User: How does a small binder hold a surface that mixes oily rings with charged groups and exposed backbone? The target is a glyoxalase/bleomycin resistance protein/dioxygenase superfamily protein from Bacillota.

Target: MLFQRIDTVFVLVPHLETAKGWYTKVLELPVLFEDVTNNRIVLKLGETPLTLWKTDTTYESNRPPHFNFFSEDIETAHSHLRNKGVTVEAIETYDSMSSFVFYDPFGNKLEVCSF

Starting minibinder: RRPPTPDERELLELAERVRRRASSPSDRRARAAVELAAWLVGERVNGLEDSEEAREAFEEVRDYFRAWLAQ

Structure prediction before any mutation:
Amino acid sequence: MLFQRIDTVFVLVPHLETAKGWYTKVLELPVLFEDVTNNRIVLKLGETPLTLWKTDTTYESNRPPHFNFFSEDIETAHSHLRNKGVTVEAIETYDSMSSFVFYDPFGNKLEVCSF
Amino acid sequence: RRPPTPDERELLELAERVRRRASSPSDRRARAAVELAAWLVGERVNGLEDSEEAREAFEEVRDYFRAWLAQ
């Protein structure tokens, strides 16, 4: 096998410290380490970390998600985000999978699934 | 928790004006900025955020709202 795993997923943000505050406090993703030289903060997320990457480019808010979160309790995840003031879409169930979309305050479209 | 400063009140007032007008799916960026404004002010009034980067974010969101409302 040429590749062993996906090493990280990137989320592009315009303000790294502001994004760190939001992702650690709202999504409860602890910081693994900060790579200041490369404008990155790596957040703990199971076996594959999520990396915040500071860019100066304008986001395109209509892009589909490049990855999704898995939650064993999607109803609790949805309620948590809603209670924290996050813009969340309704949970939809299709076949054996449930999912919902939410948005961070930088315009990134994110998704949670459960199955 | 302290009351908002005049600058913070101005940002929240701009955000409310944007929120009222940003009703279509194509306004998702503007609606995200409304949420960012609430987050930034919330952090400031709770004494949790006062960095130079947070100040930059505040000014950029304010300028974004002013430009957006002028269209």
């Amino acid at each position: 096998m040429l590749f062993q795993r996906i090493d990280t997923v990137f989320v592009l943000v315009p303000h790294l410290e502001t994004a760190k505050g939001w992702y650690t406090k709202v999504l409860e993703l602890p910081v693994l380490f900060e790579d200041v030289t490369n404008n990155r903060i790596v957040l703990k997320l199971g076996e594959t970390p999520l990396t915040l990457w500071k860019t100066d480019t304008t986001y395109e808010s209509n892009r589909p998600p490049h990855f999704n979160f898995f939650s064993e309790d999607i109803e609790t995840a949805h309620s948590h985000l809603r209670n924290k003031g996050v813009t969340v879409e309704a949970i939809e169930t299709y076949d054996s999978m449930s999912s919902f979309v939410f948005y961070d305050p930088f315009g990134n479209k994110l998704e949670v699934c459960s199955f | 928790r302290r009351p908002p400063t005049p600058d913070e009140r101005e940002l929240l007032e701009l955000a409310e004006r944007v929120r009222r007008r940003a009703s279509s799916p194509s306004d998702r960026r503007a609606r995200a900025a409304v949420e960012l404004a609430a987050w930034l002010v919330g952090e400031r009034v709770n004494g949790l955020e006062d960095s130079e980067e947070a100040r930059e974010a505040f000014e950029e969101v304010r300028d974004y709202f002013r430009a957006w409302l002028a269209q």

Model: It must cover the nonpolar atoms while giving polar ones partners in place of water. Every structure and outcome here is predicted, and none is measured. The binder's second helix lies across target Tyr103, Pro105, Phe106 and Trp22, while its third meets target His15 through Thr18. Each candidate edits the binder and is compared with the baseline, the best design so far.

User: Ala32 and Leu36 both touch target Pro105, and Leu36 also touches Phe106. Would Ala32Met with Leu36Val strengthen the grip?

Model: No, the predicted grip weakens. No reliable pose emerges, so contacts cannot show which edit is responsible.

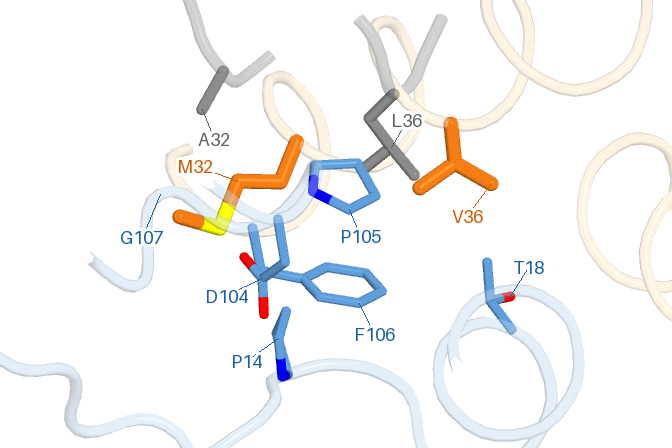
Ala32Met and Leu36Val near target Pro105 and Phe106, with old side chains gray, new ones orange and target residues blue. The close-ups each come from a single predicted structure, whose polar contacts are dashed; a bond that most other predictions lack is treated as absent in the text.

User: Glu60, in the third helix, hydrogen-bonds to target His15. Suppose I claim Glu60Asn binds better. Do you agree?

Model: I disagree; it is predicted to bind worse. The pose is uncertain, but the shorter, neutral asparagine may fail to reach the histidine.

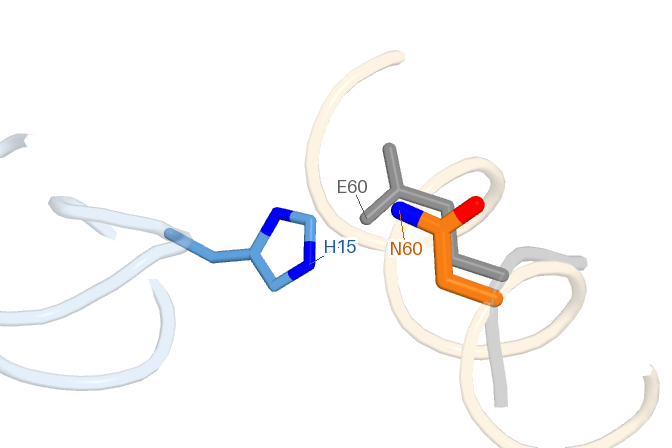
Glu60Asn beside target His15.

User: Glu53 hydrogen-bonds to the backbone of target Leu16, Glu17 and Thr18, and Ala57 rests on target His15. Does Glu53Trp with Ala57His leave affinity intact?

Model: No, computed affinity drops, with no dependable pose. Losing the carboxylate that accepts those bonds is one plausible cause.

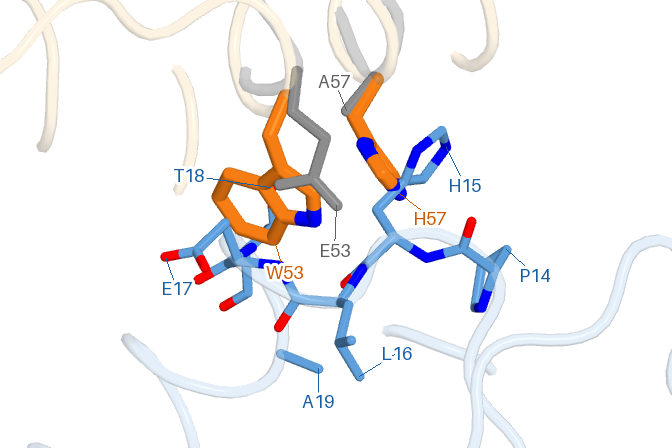
Glu53Trp and Ala57His laid onto the baseline's pose, near target His15 through Thr18.

User: How would Glu53Asp alone, at that same backbone contact, change engagement?

Model: It greatly strengthens predicted engagement and becomes the baseline. Asp53 keeps the backbone bonds, stops touching the bulk of target Leu16 and adds a hydrogen bond to the side chain of target Thr18. A target helix begins here, and such helix ends offer free NH groups that suit a negative charge. The shorter acid probably caps it more snugly.

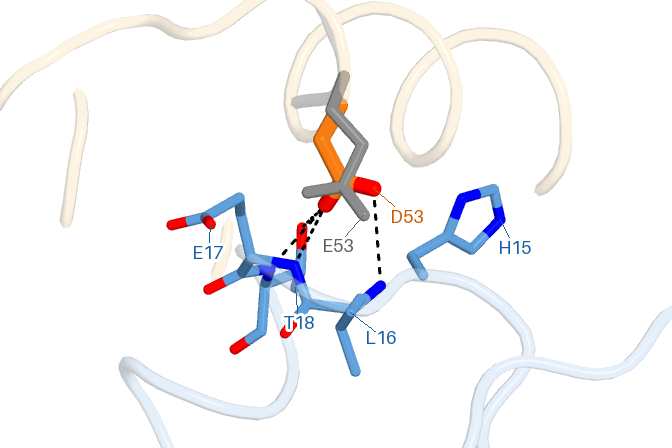
Glu53Asp with target His15, Leu16, Glu17 and Thr18.

User: Leu36 sits against target Pro105 and Phe106. Which binds more tightly, Leu36Tyr or the baseline?

Model: The baseline, by a wide predicted margin. The candidate has no trustworthy pose; tyrosine may be too bulky here.

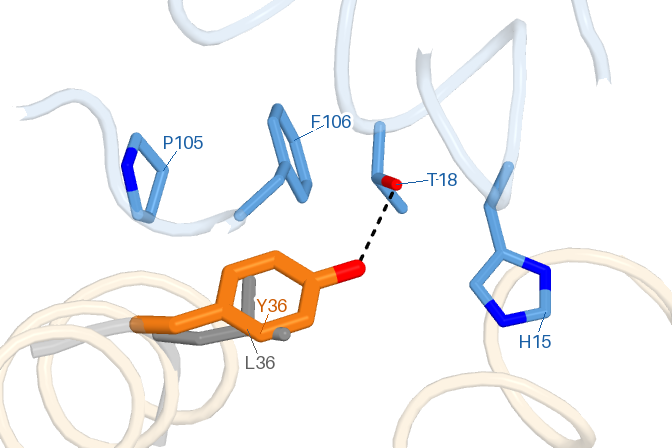
Leu36Tyr near target Thr18, Pro105 and Phe106.

User: Leu40 and Ala54 only graze target Thr18. Would Leu40Arg with Ala54Tyr strengthen the grip?

Model: No, the modelled grip is far weaker. Placement is uncertain, though two large side chains could crowd the neighboring aspartate cap.

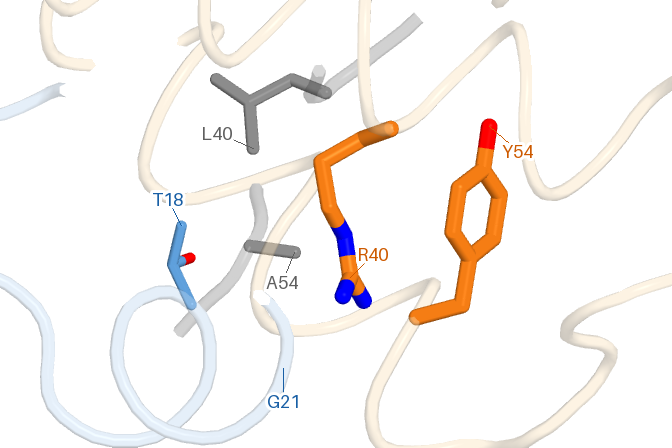
Leu40Arg and Ala54Tyr near target Thr18 and Gly21.

User: Leu36Phe replaces the leucine on target Pro105 and Phe106. My claim is that it binds better. Agree or disagree?

Model: Disagree; predicted binding is far worse, without a settled pose. Since tyrosine also loses, the rigid ring seems a likelier problem than the hydroxyl.

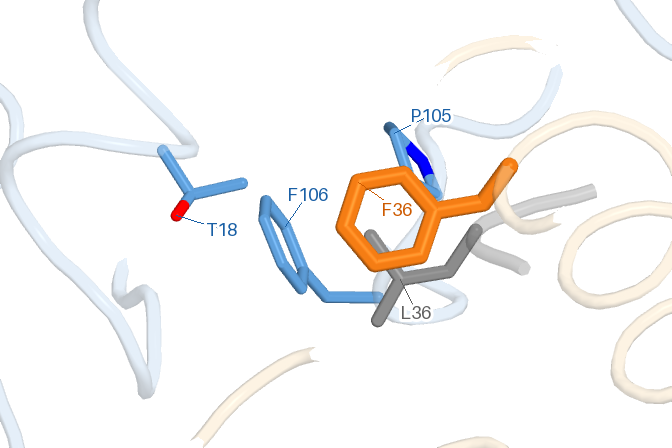
Leu36Phe near target Thr18, Pro105 and Phe106.

User: Ala32 touches target Pro105, while loop residue Glu49 has no steady partner. Does Ala32Leu with Glu49Asn leave affinity unchanged?

Model: No, predicted affinity rises, and both edits join the baseline. Leu32 spans target Tyr103 and Pro105, and Asn49 brushes target Glu17 and Thr18. Binder Arg28 and Glu35 lose packing against target Ser61 and Thr87, respectively. Extra nonpolar burial may outweigh that, but neither edit is isolated.

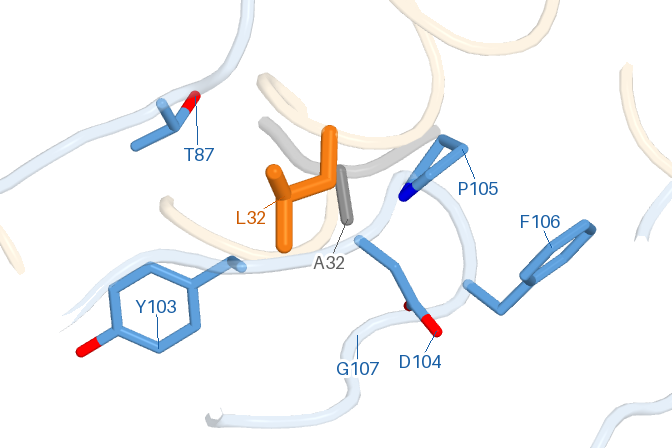
Ala32Leu near target Thr87, Tyr103 and Pro105.

User: Arg28 lies on target Tyr103, and Trp39 on target Gly21, Trp22, Lys25 and Val26. How would Arg28Ile with Trp39Phe change engagement?

Model: Modelled engagement strengthens, and both carry forward. Ile28 retains the tyrosine contact, while Phe39 settles against target Thr18, Gly21 and Trp22. The smaller ring may fit this helix face better, or isoleucine may suit the tyrosine ring; the credit cannot be divided.

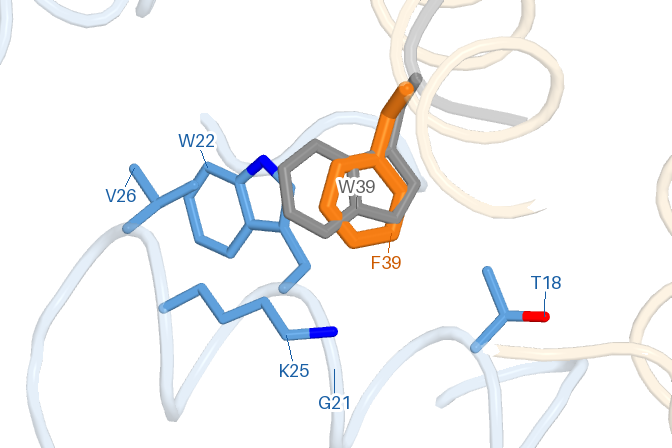
Trp39Phe with target Thr18, Gly21, Trp22, Lys25 and Val26.

User: Leu36 meets target Pro105 and Phe106, and Ala54 skims target Thr18. Which binds more tightly, Leu36Ile with Ala54Ile or the baseline?

Model: The baseline is predicted to be far tighter. Ile36 keeps the leucine's partners, and both isoleucines press on target Thr18. The added contact may amount to crowding.

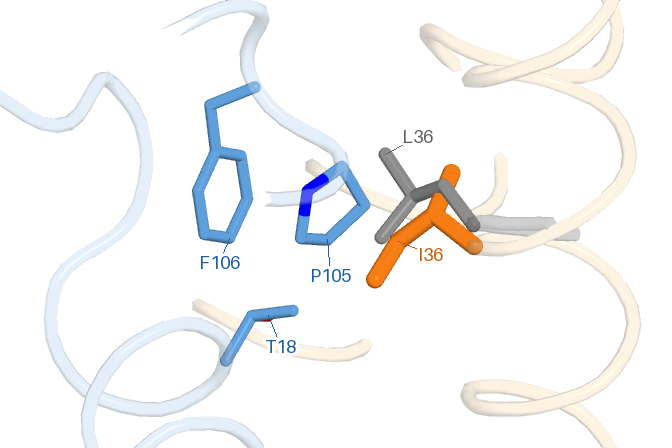
Leu36Ile with target Thr18, Pro105 and Phe106.

User: Arg29 has no stable contact, and Phe39 covers target Thr18, Gly21 and Trp22. Would Arg29Tyr with Phe39Tyr strengthen the grip?

Model: No, the computed grip weakens sharply. Tyr29 reaches target Gly107, Leu32 gains target Thr87, and Tyr39 hydrogen-bonds to the backbone of target Gly21 and Trp22. Those bonds may not repay the cost of stripping water from the hydroxyl.

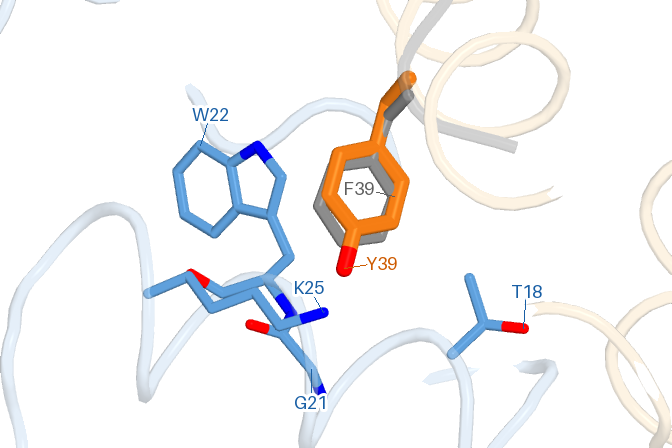
Phe39Tyr near target Thr18, Gly21 and Trp22.

User: Pair Phe39Tyr, on that same patch, with Asn49Arg, where asparagine brushes target Glu17 and Thr18. Would you agree that this binds better?

Model: No, it is expected to bind worse. Tyr39 makes the same backbone bonds, and Arg49 finds no steady partner. Two losses sharing Tyr39 cast suspicion on its hydroxyl, though it is never tested alone.

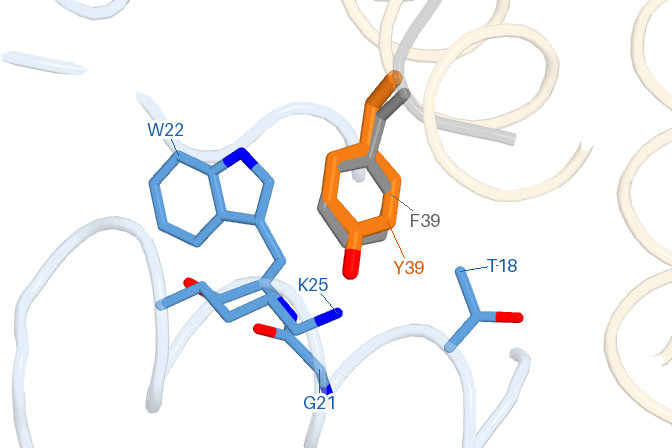
Phe39Tyr beside target Gly21, Trp22 and Lys25.

User: Does Leu36Glu, replacing the leucine against target Pro105 and Phe106, leave affinity intact?

Model: No, predicted affinity falls steeply. Glu36 touches the same pair, while binder Arg29 and Leu32 gain target Tyr59 and Thr87, respectively. Burying a charge against nonpolar rings is the likely penalty.

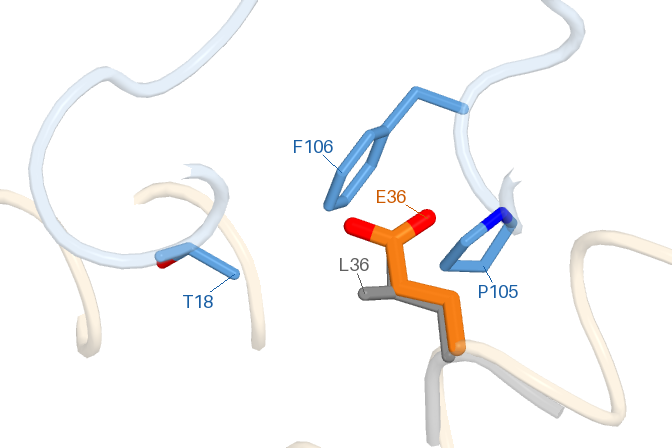
Leu36Glu with target Thr18, Pro105 and Phe106.

User: With Leu36 on that pair and Ala57 on target His15, how would Leu36Val plus Ala57His change engagement?

Model: Modelled engagement becomes much weaker. Val36 loses target Phe106, and Leu32 loses target Pro105. His57 reaches target Phe106 and bonds to target Thr18, while Asp53 loses its bonds to that threonine and gains one to target His15. Valine may be too short, and histidine may disturb the cap.

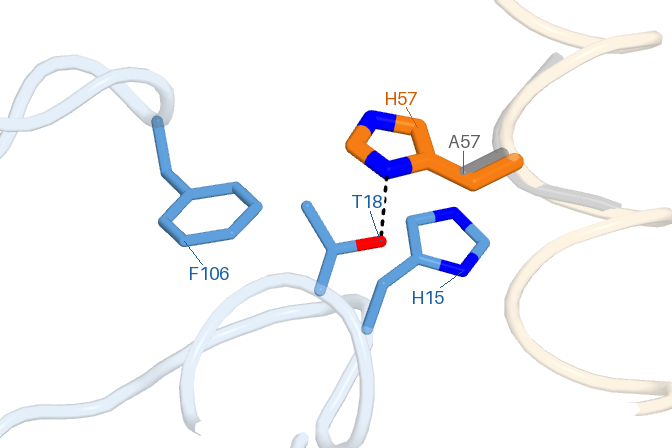
Ala57His with target His15, Thr18 and Phe106.

User: Ile28 and Leu32 share target Tyr103, and Leu32 also covers Pro105. Which binds more tightly, Ile28Arg with Leu32Ala or the baseline?

Model: The baseline does, in the prediction. Arg28 forms a salt bridge with target Glu89 and a hydrogen bond to target Tyr103, which Ala32 cannot reach. Binder Glu35 moves its hydrogen bond from target Thr87 to Trp22. Nonpolar cover of the tyrosine seems worth more than the new polar links.

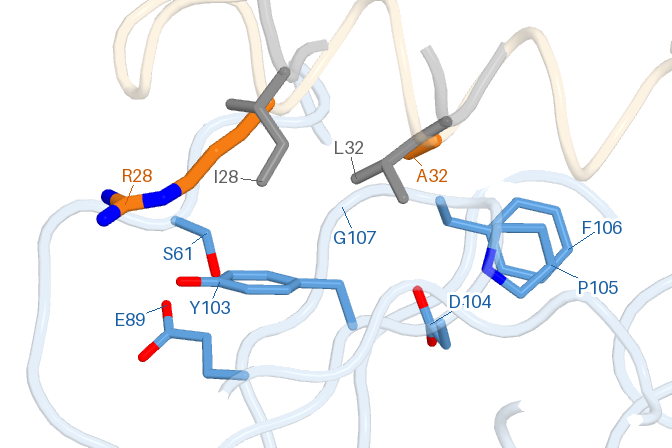
Ile28Arg and Leu32Ala near target Glu89, Tyr103 and Pro105.

User: Arg29 lacks a steady partner, and Leu40 lightly touches target Thr18. Would Arg29Ala with Leu40Val strengthen the grip?

Model: No, the predicted grip weakens. Leu32 picks up target Thr87, but contacts do not explain the loss. Valine's low helix propensity might contribute.

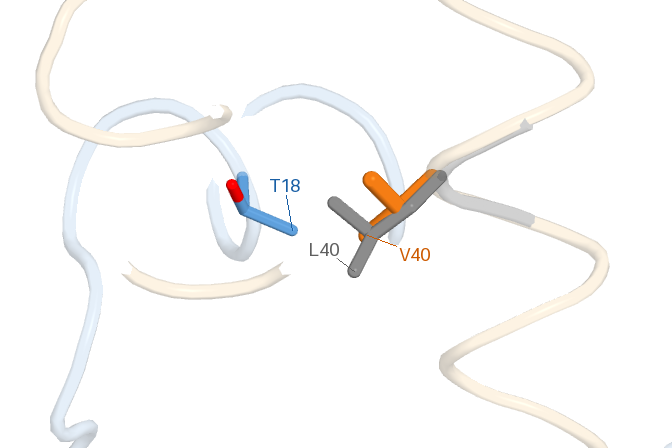
Leu40Val beside target Thr18.

User: Take Arg29His alone, at that unengaged position. I claim it binds better. Agree?

Model: I disagree; predicted binding is about equal, and the baseline stays. His29 only grazes target Glu60, suggesting a peripheral role.

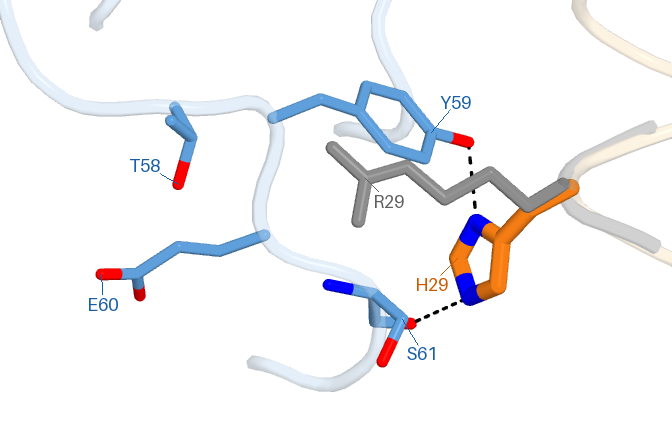
Arg29His near target Tyr59, Glu60 and Ser61.

User: Leu32 covers target Tyr103 and Pro105, and Phe39 covers target Thr18, Gly21 and Trp22. Does Leu32Ala with Phe39Ser leave affinity intact?

Model: No, computed affinity drops greatly, and no convincing pose remains. Shrinking both probably removes too much nonpolar surface.

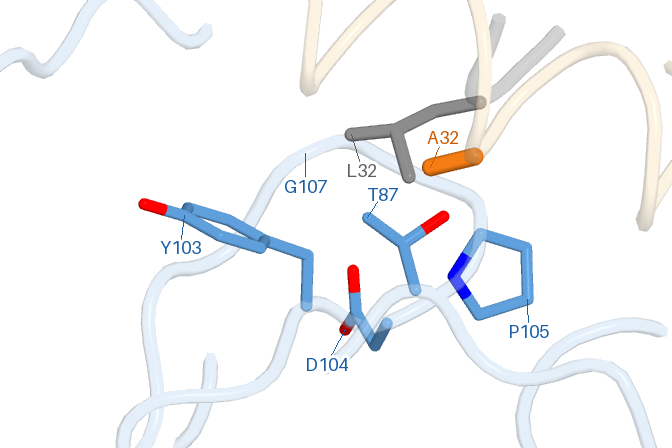
Leu32Ala near target Thr87, Tyr103 and Pro105.

User: Glu35 hydrogen-bonds to target Thr87, while Arg29 holds nothing steadily. How would Arg29Lys with Glu35Lys change engagement?

Model: Predicted engagement weakens. Lys29 stays unengaged, Lys35 bonds to the backbone of target Gly85, and Leu32 gains target Thr87. The new bond may be a poor substitute for the glutamate's.

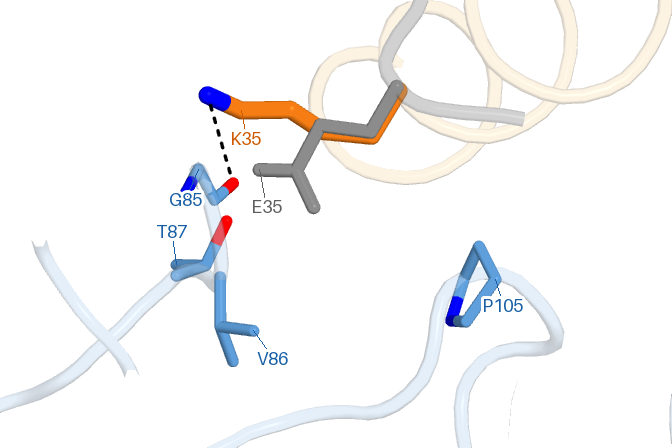
Glu35Lys near target Gly85, Val86 and Thr87.

User: Which design ranks best overall?

Model: The one carrying Arg28Ile, Ala32Leu, Trp39Phe, Glu49Asn and Glu53Asp. It is predicted to bind far better than the start, with a confidently modelled interface.

Its sequence: RRPPTPDERELLELAERVRRRASSPSDIRARLAVELAAFLVGERVNGLNDSEDAREAFEEVRDYFRAWLAQ

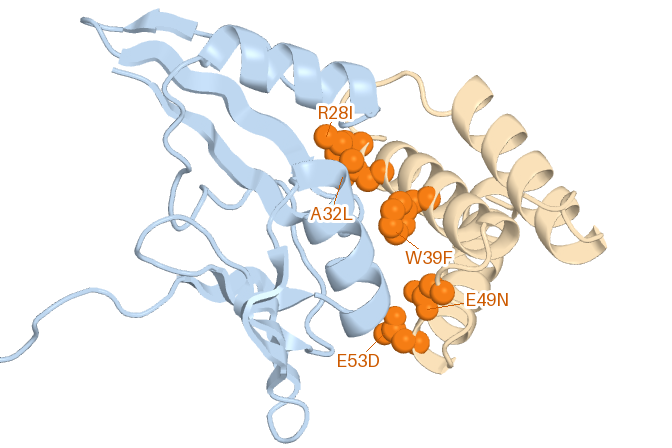
The final complex, with the target pale blue, the binder pale orange and side chains that differ from the start as orange spheres.

User: What does this target want from a binder?

Model: The predictions most clearly favor a short acid, Asp53, capping the target helix at Leu16 to Thr18, and Leu36 against target Pro105 and Phe106. On the evidence of paired edits, they also favor aliphatic Ile28 and Leu32 over target Tyr103, and a plain ring, Phe39, against target Gly21 and Trp22. Around these, binder Glu60 bonds to target His15 and Glu35 to target Thr87, while Glu43 makes an untested salt bridge with target Lys25.

They disfavor rings or an acid at binder position 36 and asparagine at 60. Less certainly, they disfavor valine or isoleucine at 36, a hydroxyl at 39, and bulk at 54 or 57. Extra contacts alone do not improve predicted binding; side chains appear to need the size and polarity of the patch they cover.